The target is a DUF7344 domain-containing protein from Natrialbaceae.

Target sequence: MIHTDSDSGPLSLDELFGLLAQRRRRYVLYELRDRDHVDVRELAVAIVARETNDPPDNVPEERIERVSIRLHHNDLPMLHDAKLLEYDERQGDVSASTYFELVEKYLEVAEEDEDGTSLS

Starting nanobody, numbered sequentially rather than by an antibody scheme: QVQLQESGGGLVQAGGSLRLSCAASAALSSLSAVGWYRQAPGKERAAAAAAILKGATIAADSVKGRFTISRDNAKNTVYLQMNSLKPEDTAVYYCAAATRYSDDNFYWGQGTQVTVSS

The two are predicted to dock like this:
Amino acid sequence: MIHTDSDSGPLSLDELFGLLAQRRRRYVLYELRDRDHVDVRELAVAIVARETNDPPDNVPEERIERVSIRLHHNDLPMLHDAKLLEYDERQGDVSASTYFELVEKYLEVAEEDEDGTSLS
Amino acid sequence: QVQLQESGGGLVQAGGSLRLSCAASAALSSLSAVGWYRQAPGKERAAAAAAILKGATIAADSVKGRFTISRDNAKNTVYLQMNSLKPEDTAVYYCAAATRYSDDNFYWGQGTQVTVSS
Repeated sequence: MIHTDSDSGPLSLDELFGLLAQRRRRYVLYELRDRDHVDVRELAVAIVARETNDPPDNVPEERIERVSIRLHHNDLPMLHDAKLLEYDERQGDVSASTYFELVEKYLEVAEEDEDGTSLS
Repeated sequence: QVQLQESGGGLVQAGGSLRLSCAASAALSSLSAVGWYRQAPGKERAAAAAAILKGATIAADSVKGRFTISRDNAKNTVYLQMNSLKPEDTAVYYCAAATRYSDDNFYWGQGTQVTVSS
């Protein structure tokens, strides 16, 4: 259970729901759970590979660039502001924060569900 | 675009139970997240309970153990079971959803009033 409402975490339920509702943001967090440090291109490759169920070597460059732009402009700043990751915009480096483990149990359950398209 | 329609609100005595329903115009499989928000008089709208995909559920501390979110895929309907209701649960309750395929938009219902009397 995440204890984020008031006492011990940096995130309210509203913030957590908004952040985790978007698949691309969940995929970022999955990568950081498995790798302590990545750059934005590595993230984009991994995300596209998950979206297409393709090996990373087979993902189209155009899609990598499109996802990289969304990560730079929207998702990474949002996750950084929520303190779930550290994002160095100048170098394009991303690393897990000290608060990351507060969401990890929800990510484990959500990841099992990702291959399905159903909320059931 | 997803349309959400709440029902099930009403007047209930403290200690009672109520189940809210949210009918979705799209298959639940197309949603990545669903949630129930509430807005009490004089307060900002706040999340009460949410589900990410099918298994990751989250509830606000103020309702933990009392409110349960669930679903019926055959009816494309999400539920909020509210037990042990308190006067402070009085609020307009809104259903919200996000799709798994598009932008950061949430879709909202029009709200249903829940009033818990002493």

Nothing here is measured in a lab: every structure and every outcome is a computer prediction.

What does A50Y do, placing a large aromatic ring in the nanobody's CDR2?

Result: It comes out behind the starting design in the prediction, so the start remains our reference, the best design so far. Ala50 lies against target Phe17, and with tyrosine there is no reliable pose. The ring may need more room than Phe17 leaves.

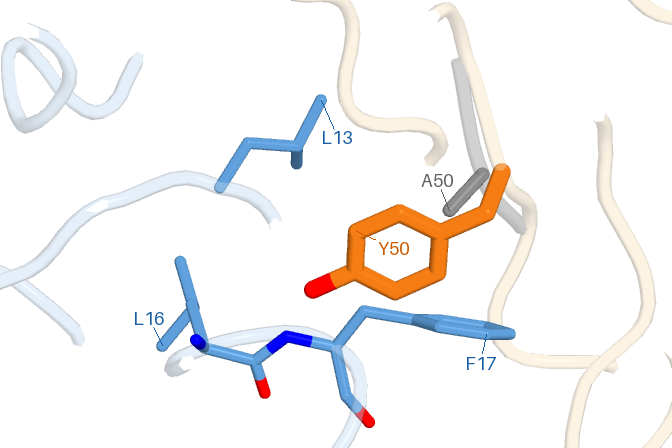
A50Y overlaid on the reference pose near Leu13, Leu16 and Phe17, with the old side chain gray, the new one orange and target residues blue. Only one of the repeated predictions is pictured each time, with dashes for its possible hydrogen bonds; only those that persist from model to model count as bonds in the text.

How do three CDR2 mutations, I52L, G55R and I58L, fare together?

Result: They are computed to be favorable, and all enter the reference. Gly55 offered only a backbone hydrogen bond to target Asp113; Arg55 keeps it and adds salt bridges to Glu112 and Asp113. Ile52 touched target Phe17, Leu20 and Arg26, while Leu52 here touches only Leu20. Leu58 retains isoleucine's contacts with target Leu13, Leu16 and Tyr106. A positive charge plausibly suits that acidic stretch of helix, but this step cannot divide the credit.

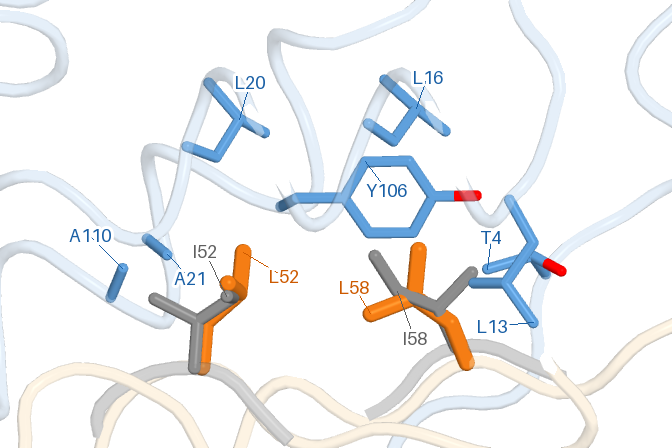
I52L and I58L, with target residues including Leu13, Leu16, Leu20 and Tyr106.

What happens when A33G removes a methyl group from CDR1?

Result: The variant comes out ahead in the prediction and becomes the reference. Ala33 rested on target Phe17 and Ala21, whereas Gly33 only grazes Phe17. Lost contacts do not explain a gain, though glycine may let the loop settle more comfortably.

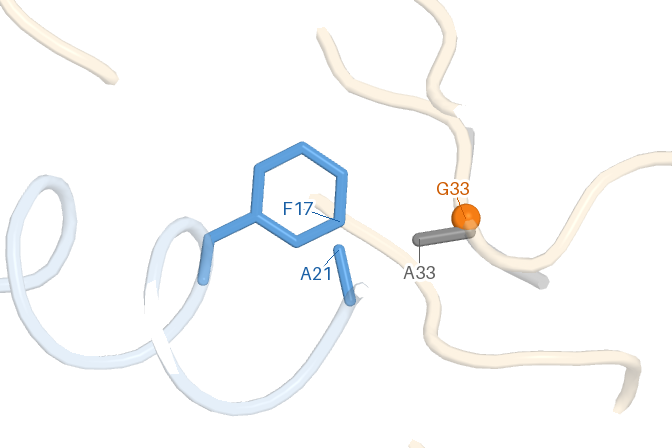
A33G beside target Phe17 and Ala21.

What about S32T in CDR1, combined with L52F and R55Y in CDR2?

Result: This set is computed to be strongly unfavorable and is dropped. In the reference, Ser32 hydrogen-bonds to target Arg26 and the Ala21 backbone, Leu52 now touches target Phe17, Leu20 and Ala21, and Arg55 makes its salt bridges. The variant cannot be placed with confidence. Extra bulk or lost charge could be responsible.

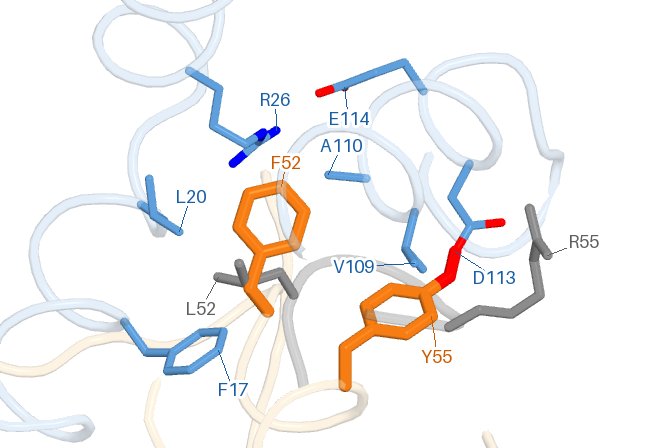
L52F and R55Y, with target residues including Phe17, Leu20, Arg26 and Asp113.

How does R55S, a short neutral side chain in CDR2, compare?

Result: It comes out behind in the prediction, and Arg55 stays. Serine keeps the backbone hydrogen bond to target Asp113 and adds one from its hydroxyl, but the salt bridges to Glu112 and Asp113 disappear. Elsewhere, binder Ser32 loses its bond to target Arg26, Ala56 leaves target Ala110, and Asp104 approaches the like-charged target Asp75. The cost may lie in these shifts as much as in the missing charge.

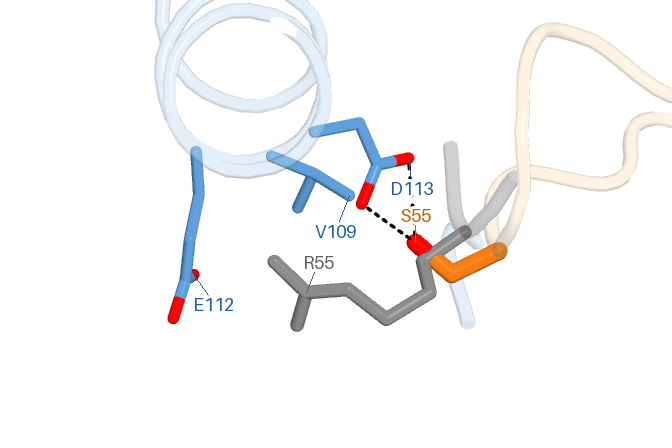
R55S beside target Val109, Glu112 and Asp113.

What follows from G35E, which puts an acidic side chain in CDR1?

Result: The prediction puts it far behind, so Gly35 is kept. Glycine makes only glancing contact with target Phe17, and the glutamate variant has no dependable pose. A charged group probably fits poorly in a confined space beside a hydrophobic ring.

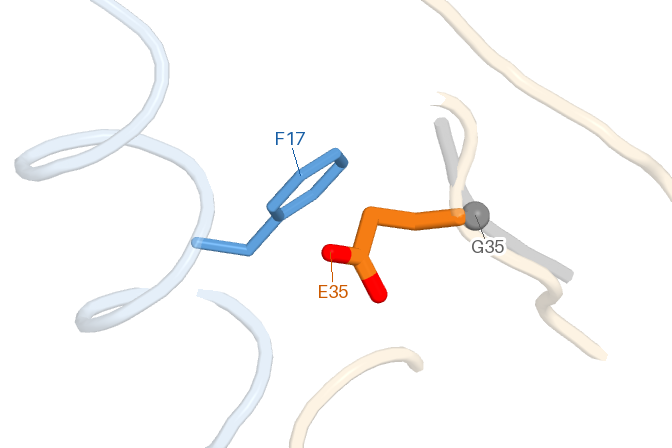
G35E overlaid on the reference pose beside target Phe17.

And if K54R exchanges one positive residue for another in CDR2?

Result: The exchange is computed to be highly unfavorable, and Lys54 remains. Lysine lies against target Asp113 and Leu119, bonds through its backbone to Asp113, and hydrogen-bonds to the backbone of target Ser118. Arginine yields no trustworthy pose. Its broader tip may fit differently, but the contacts do not explain so large an effect.

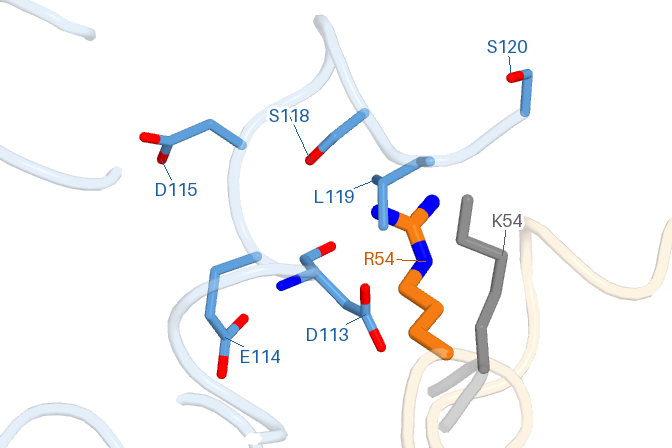
K54R overlaid on the reference pose, with target residues including Asp113, Ser118 and Leu119.

What does R100I do, replacing a charge in CDR3 with a branched hydrocarbon?

Result: It comes out ahead in the prediction and is carried forward. Arg100 sat near target Arg23, positive beside positive. Ile100 instead rests against Arg23 and makes a backbone hydrogen bond to it, so the likely benefit is repulsion exchanged for packing. Binder Ala98 also gains contact with target Ala21, while Asp104 moves its salt bridge from target Arg25 to Arg70 and nears Asp75.

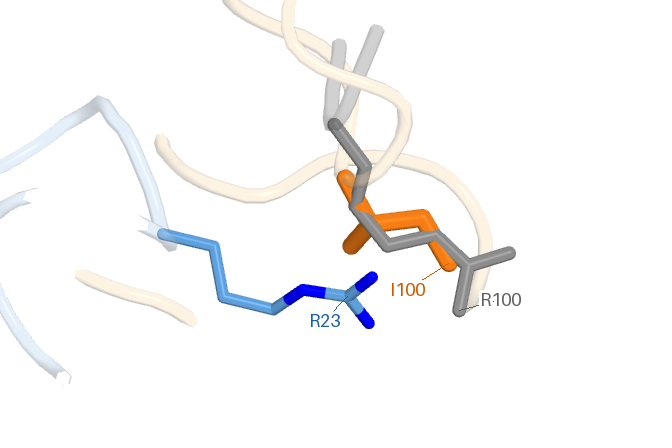
R100I beside target Arg23.

How does the design respond to L53R and R55W in CDR2, with D103E in CDR3?

Result: It comes out far behind in the prediction, and none is kept. Leu53 touched target Arg26, Ala110, Asp113 and Glu114, Arg55 paired with target Glu112 and Asp113, and Asp103 just brushed target Gln22. With no convincing pose for the variant and three mutations at once, we cannot assign a cause.

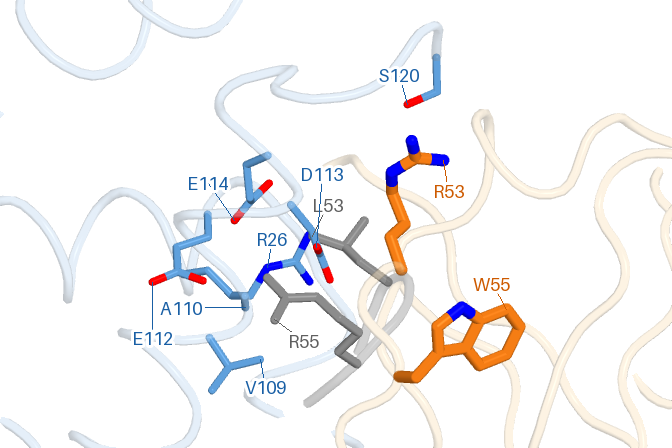
L53R and R55W overlaid on the reference pose, with target residues including Arg26, Glu112, Asp113 and Glu114.

What if G35W gives CDR1 a large, uncharged aromatic group?

Result: This is computed to be strongly unfavorable, leaving the reference unchanged. Gly35 scarcely reaches target Phe17, yet tryptophan gives no reliable complex. Since an acid and an aromatic both fare badly here, size is the simplest shared explanation, although the backbone may also need glycine's flexibility.

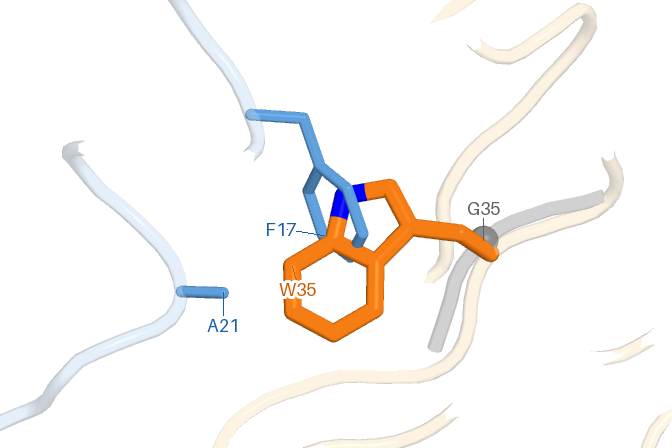
G35W overlaid on the reference pose near target Phe17 and Ala21.

Where does L53T, a smaller and more polar residue in CDR2, leave us?

Result: The mutation is computed to be favorable and joins the reference. Thr53 gives up leucine's contacts with target Arg26 and Glu114, keeps Ala110 and Asp113, and adds a hydrogen bond to Asp113. A small hydroxyl-bearing residue plausibly suits these charged surroundings. Binder Ser32 now lies against target Gln22 and Arg23 and bonds to Arg26 through its backbone instead of its side chain. Meanwhile, Lys54 loses its packing with target Asp113, and Ile100 its hydrogen bond to target Arg23.

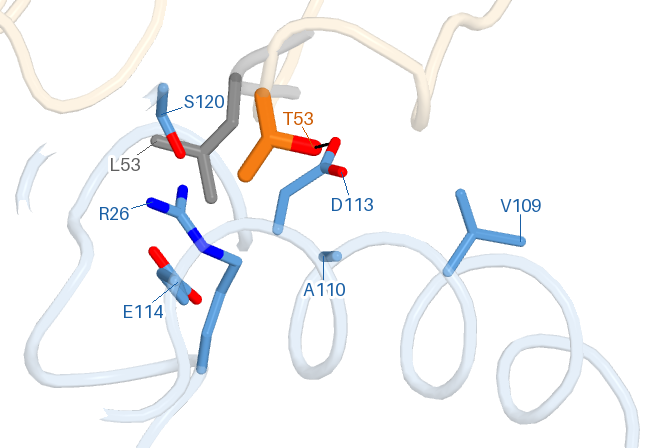
L53T, with target residues including Arg26, Ala110, Asp113 and Glu114.

What comes of S29N in CDR1 alongside L52W and T53N in CDR2?

Result: The trio comes out far behind in the prediction and is set aside. Binder position 29 has no lasting target contact either way. Trp52 keeps target Leu20 and Arg26, adds Ala21, Tyr106 and a bond to the Leu20 backbone, but loses Phe17. Asn53 bonds to the target Ala110 backbone in place of Asp113. Binder Lys54 also loses its backbone bond to Asp113, and Ala56 leaves target Val109. The larger residues may displace CDR2, though no mutation is isolated.

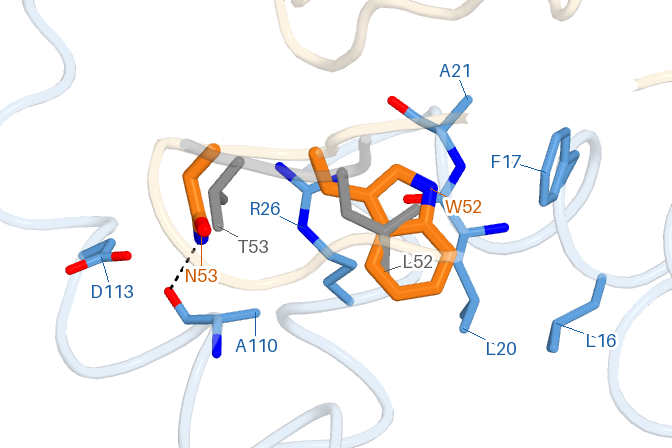
L52W and T53N, with target residues including Phe17, Leu20, Ala110 and Asp113.

What is the effect of D104L, which turns a CDR3 acid into a hydrophobic residue?

Result: It comes out about level in the prediction, so Asp104 stays. Aspartate forms salt bridges with target Arg24 and Arg25 and a hydrogen bond with Asn74, but sits near the negative Asp75. Leucine makes no stable contact, and binder Asp103 loses its backbone bond to target Gln22. Perhaps repulsion and the cost of shedding water offset aspartate's attractions.

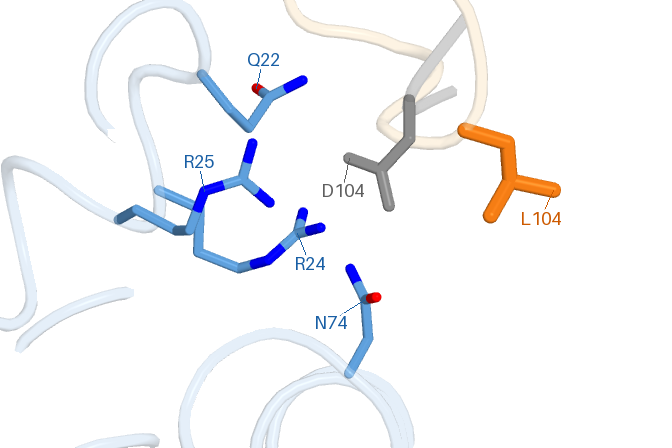
D104L near target Gln22, Arg24, Arg25 and Asn74.

How does T53Q, a longer polar side chain in CDR2, fare?

Result: It is computed to be unfavorable, and Thr53 is retained. Glutamine touches target Asp113 and Glu114 but lacks threonine's Ala110 contact and Asp113 hydrogen bond. Binder Ser32 also leaves target Gln22, and Gly33 loses a backbone-to-backbone bond with target Ala21, although Asp104 gains a salt bridge to target Arg70. The reach of the polar group seems to matter.

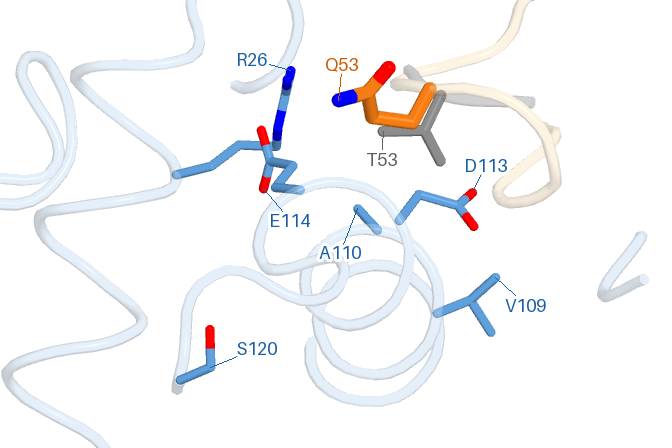
T53Q, with target residues including Ala110, Asp113 and Glu114.

What happens when R55N swaps a CDR2 charge for an amide?

Result: The swap is computed to be roughly neutral, and the reference stands. Asn55 loses arginine's salt bridges and its contact with target Val109. It still lies against target Asp113 and keeps the backbone bond, adding a side-chain hydrogen bond that may compensate.

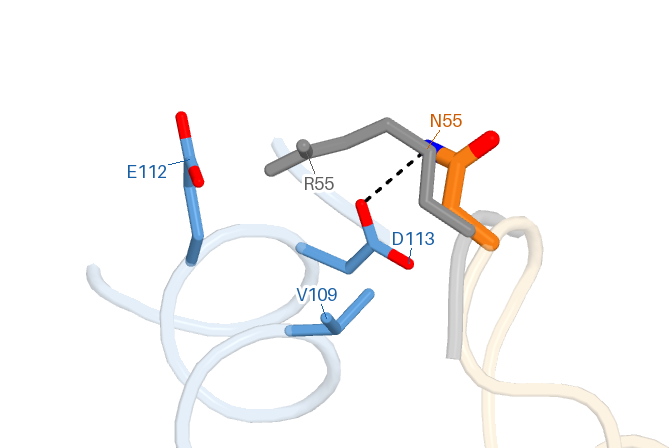
R55N beside target Val109, Glu112 and Asp113.

And what does R55S do now that the reference carries Ile100 and Thr53?

Result: It comes out about even in the prediction, and Arg55 is kept. Serine again hydrogen-bonds to target Asp113 through backbone and side chain, giving up the salt bridges and the contact with target Val109. The same mutation fell behind earlier, so arginine's value appears to depend on context. Possibly Thr53's bond to Asp113 makes the charge dispensable.

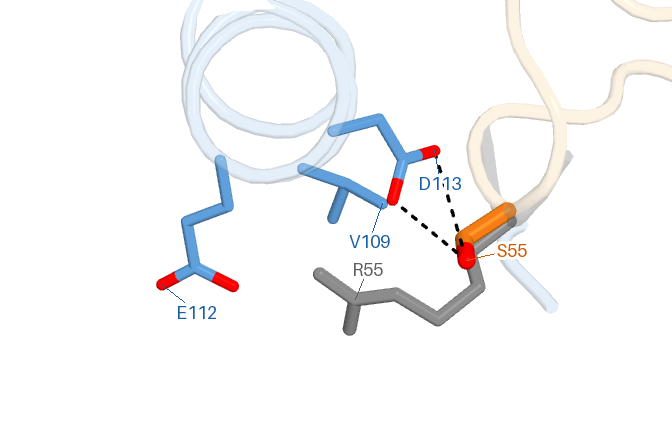
R55S with target Val109, Glu112 and Asp113.

The best design overall carries A33G, I52L, L53T, G55R, I58L and R100I, and comes out far ahead of the start in the prediction, with a confidently modelled interface.

Final sequence: QVQLQESGGGLVQAGGSLRLSCAASAALSSLSGVGWYRQAPGKERAAAAAALTKRATLAADSVKGRFTISRDNAKNTVYLQMNSLKPEDTAVYYCAAATIYSDDNFYWGQGTQVTVSS

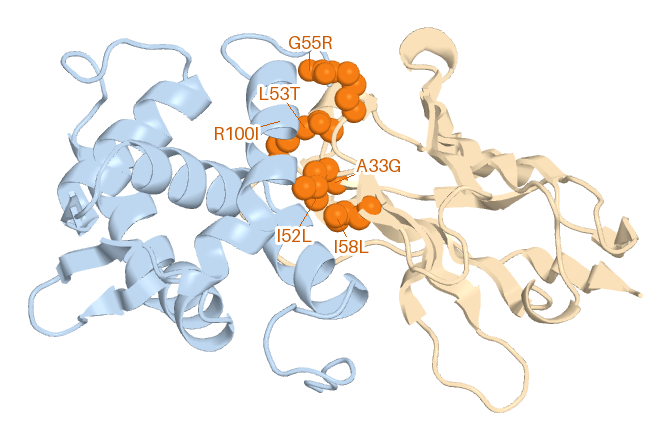
The whole final complex, with the target pale blue, the binder pale orange and side chains that differ from the start as orange spheres.

So what does this target want from a binder? The predictions favor hydrophobic cover for the target patch formed by Leu13, Leu16, Phe17, Leu20 and Ala21, supplied by binder Tyr37, Ala47, Ala50, Leu52, Leu58, Ala98 and Phe106. They also favor small residues close to that patch: glycine at binder positions 33 and 35 and alanine at 50, with Ser32 and Gly33 bonding to the target Ala21 backbone.

At target Asp113, they favor a short hydrogen-bonding side chain at binder position 53 and backbone bonds from Lys54 and residue 55. Arginine suits position 55, but asparagine and serine do about as well in the final setting. Beside target Arg23, they prefer a nonpolar residue at binder position 100 to a positive one, while the salt bridges of binder Asp104 bring no clear net benefit.

The predictions argue against large side chains at binder positions 35 and 50, glutamine at 53 and arginine at 54. Aromatics at 52 and 55 also deserve caution, although they appear only alongside other mutations.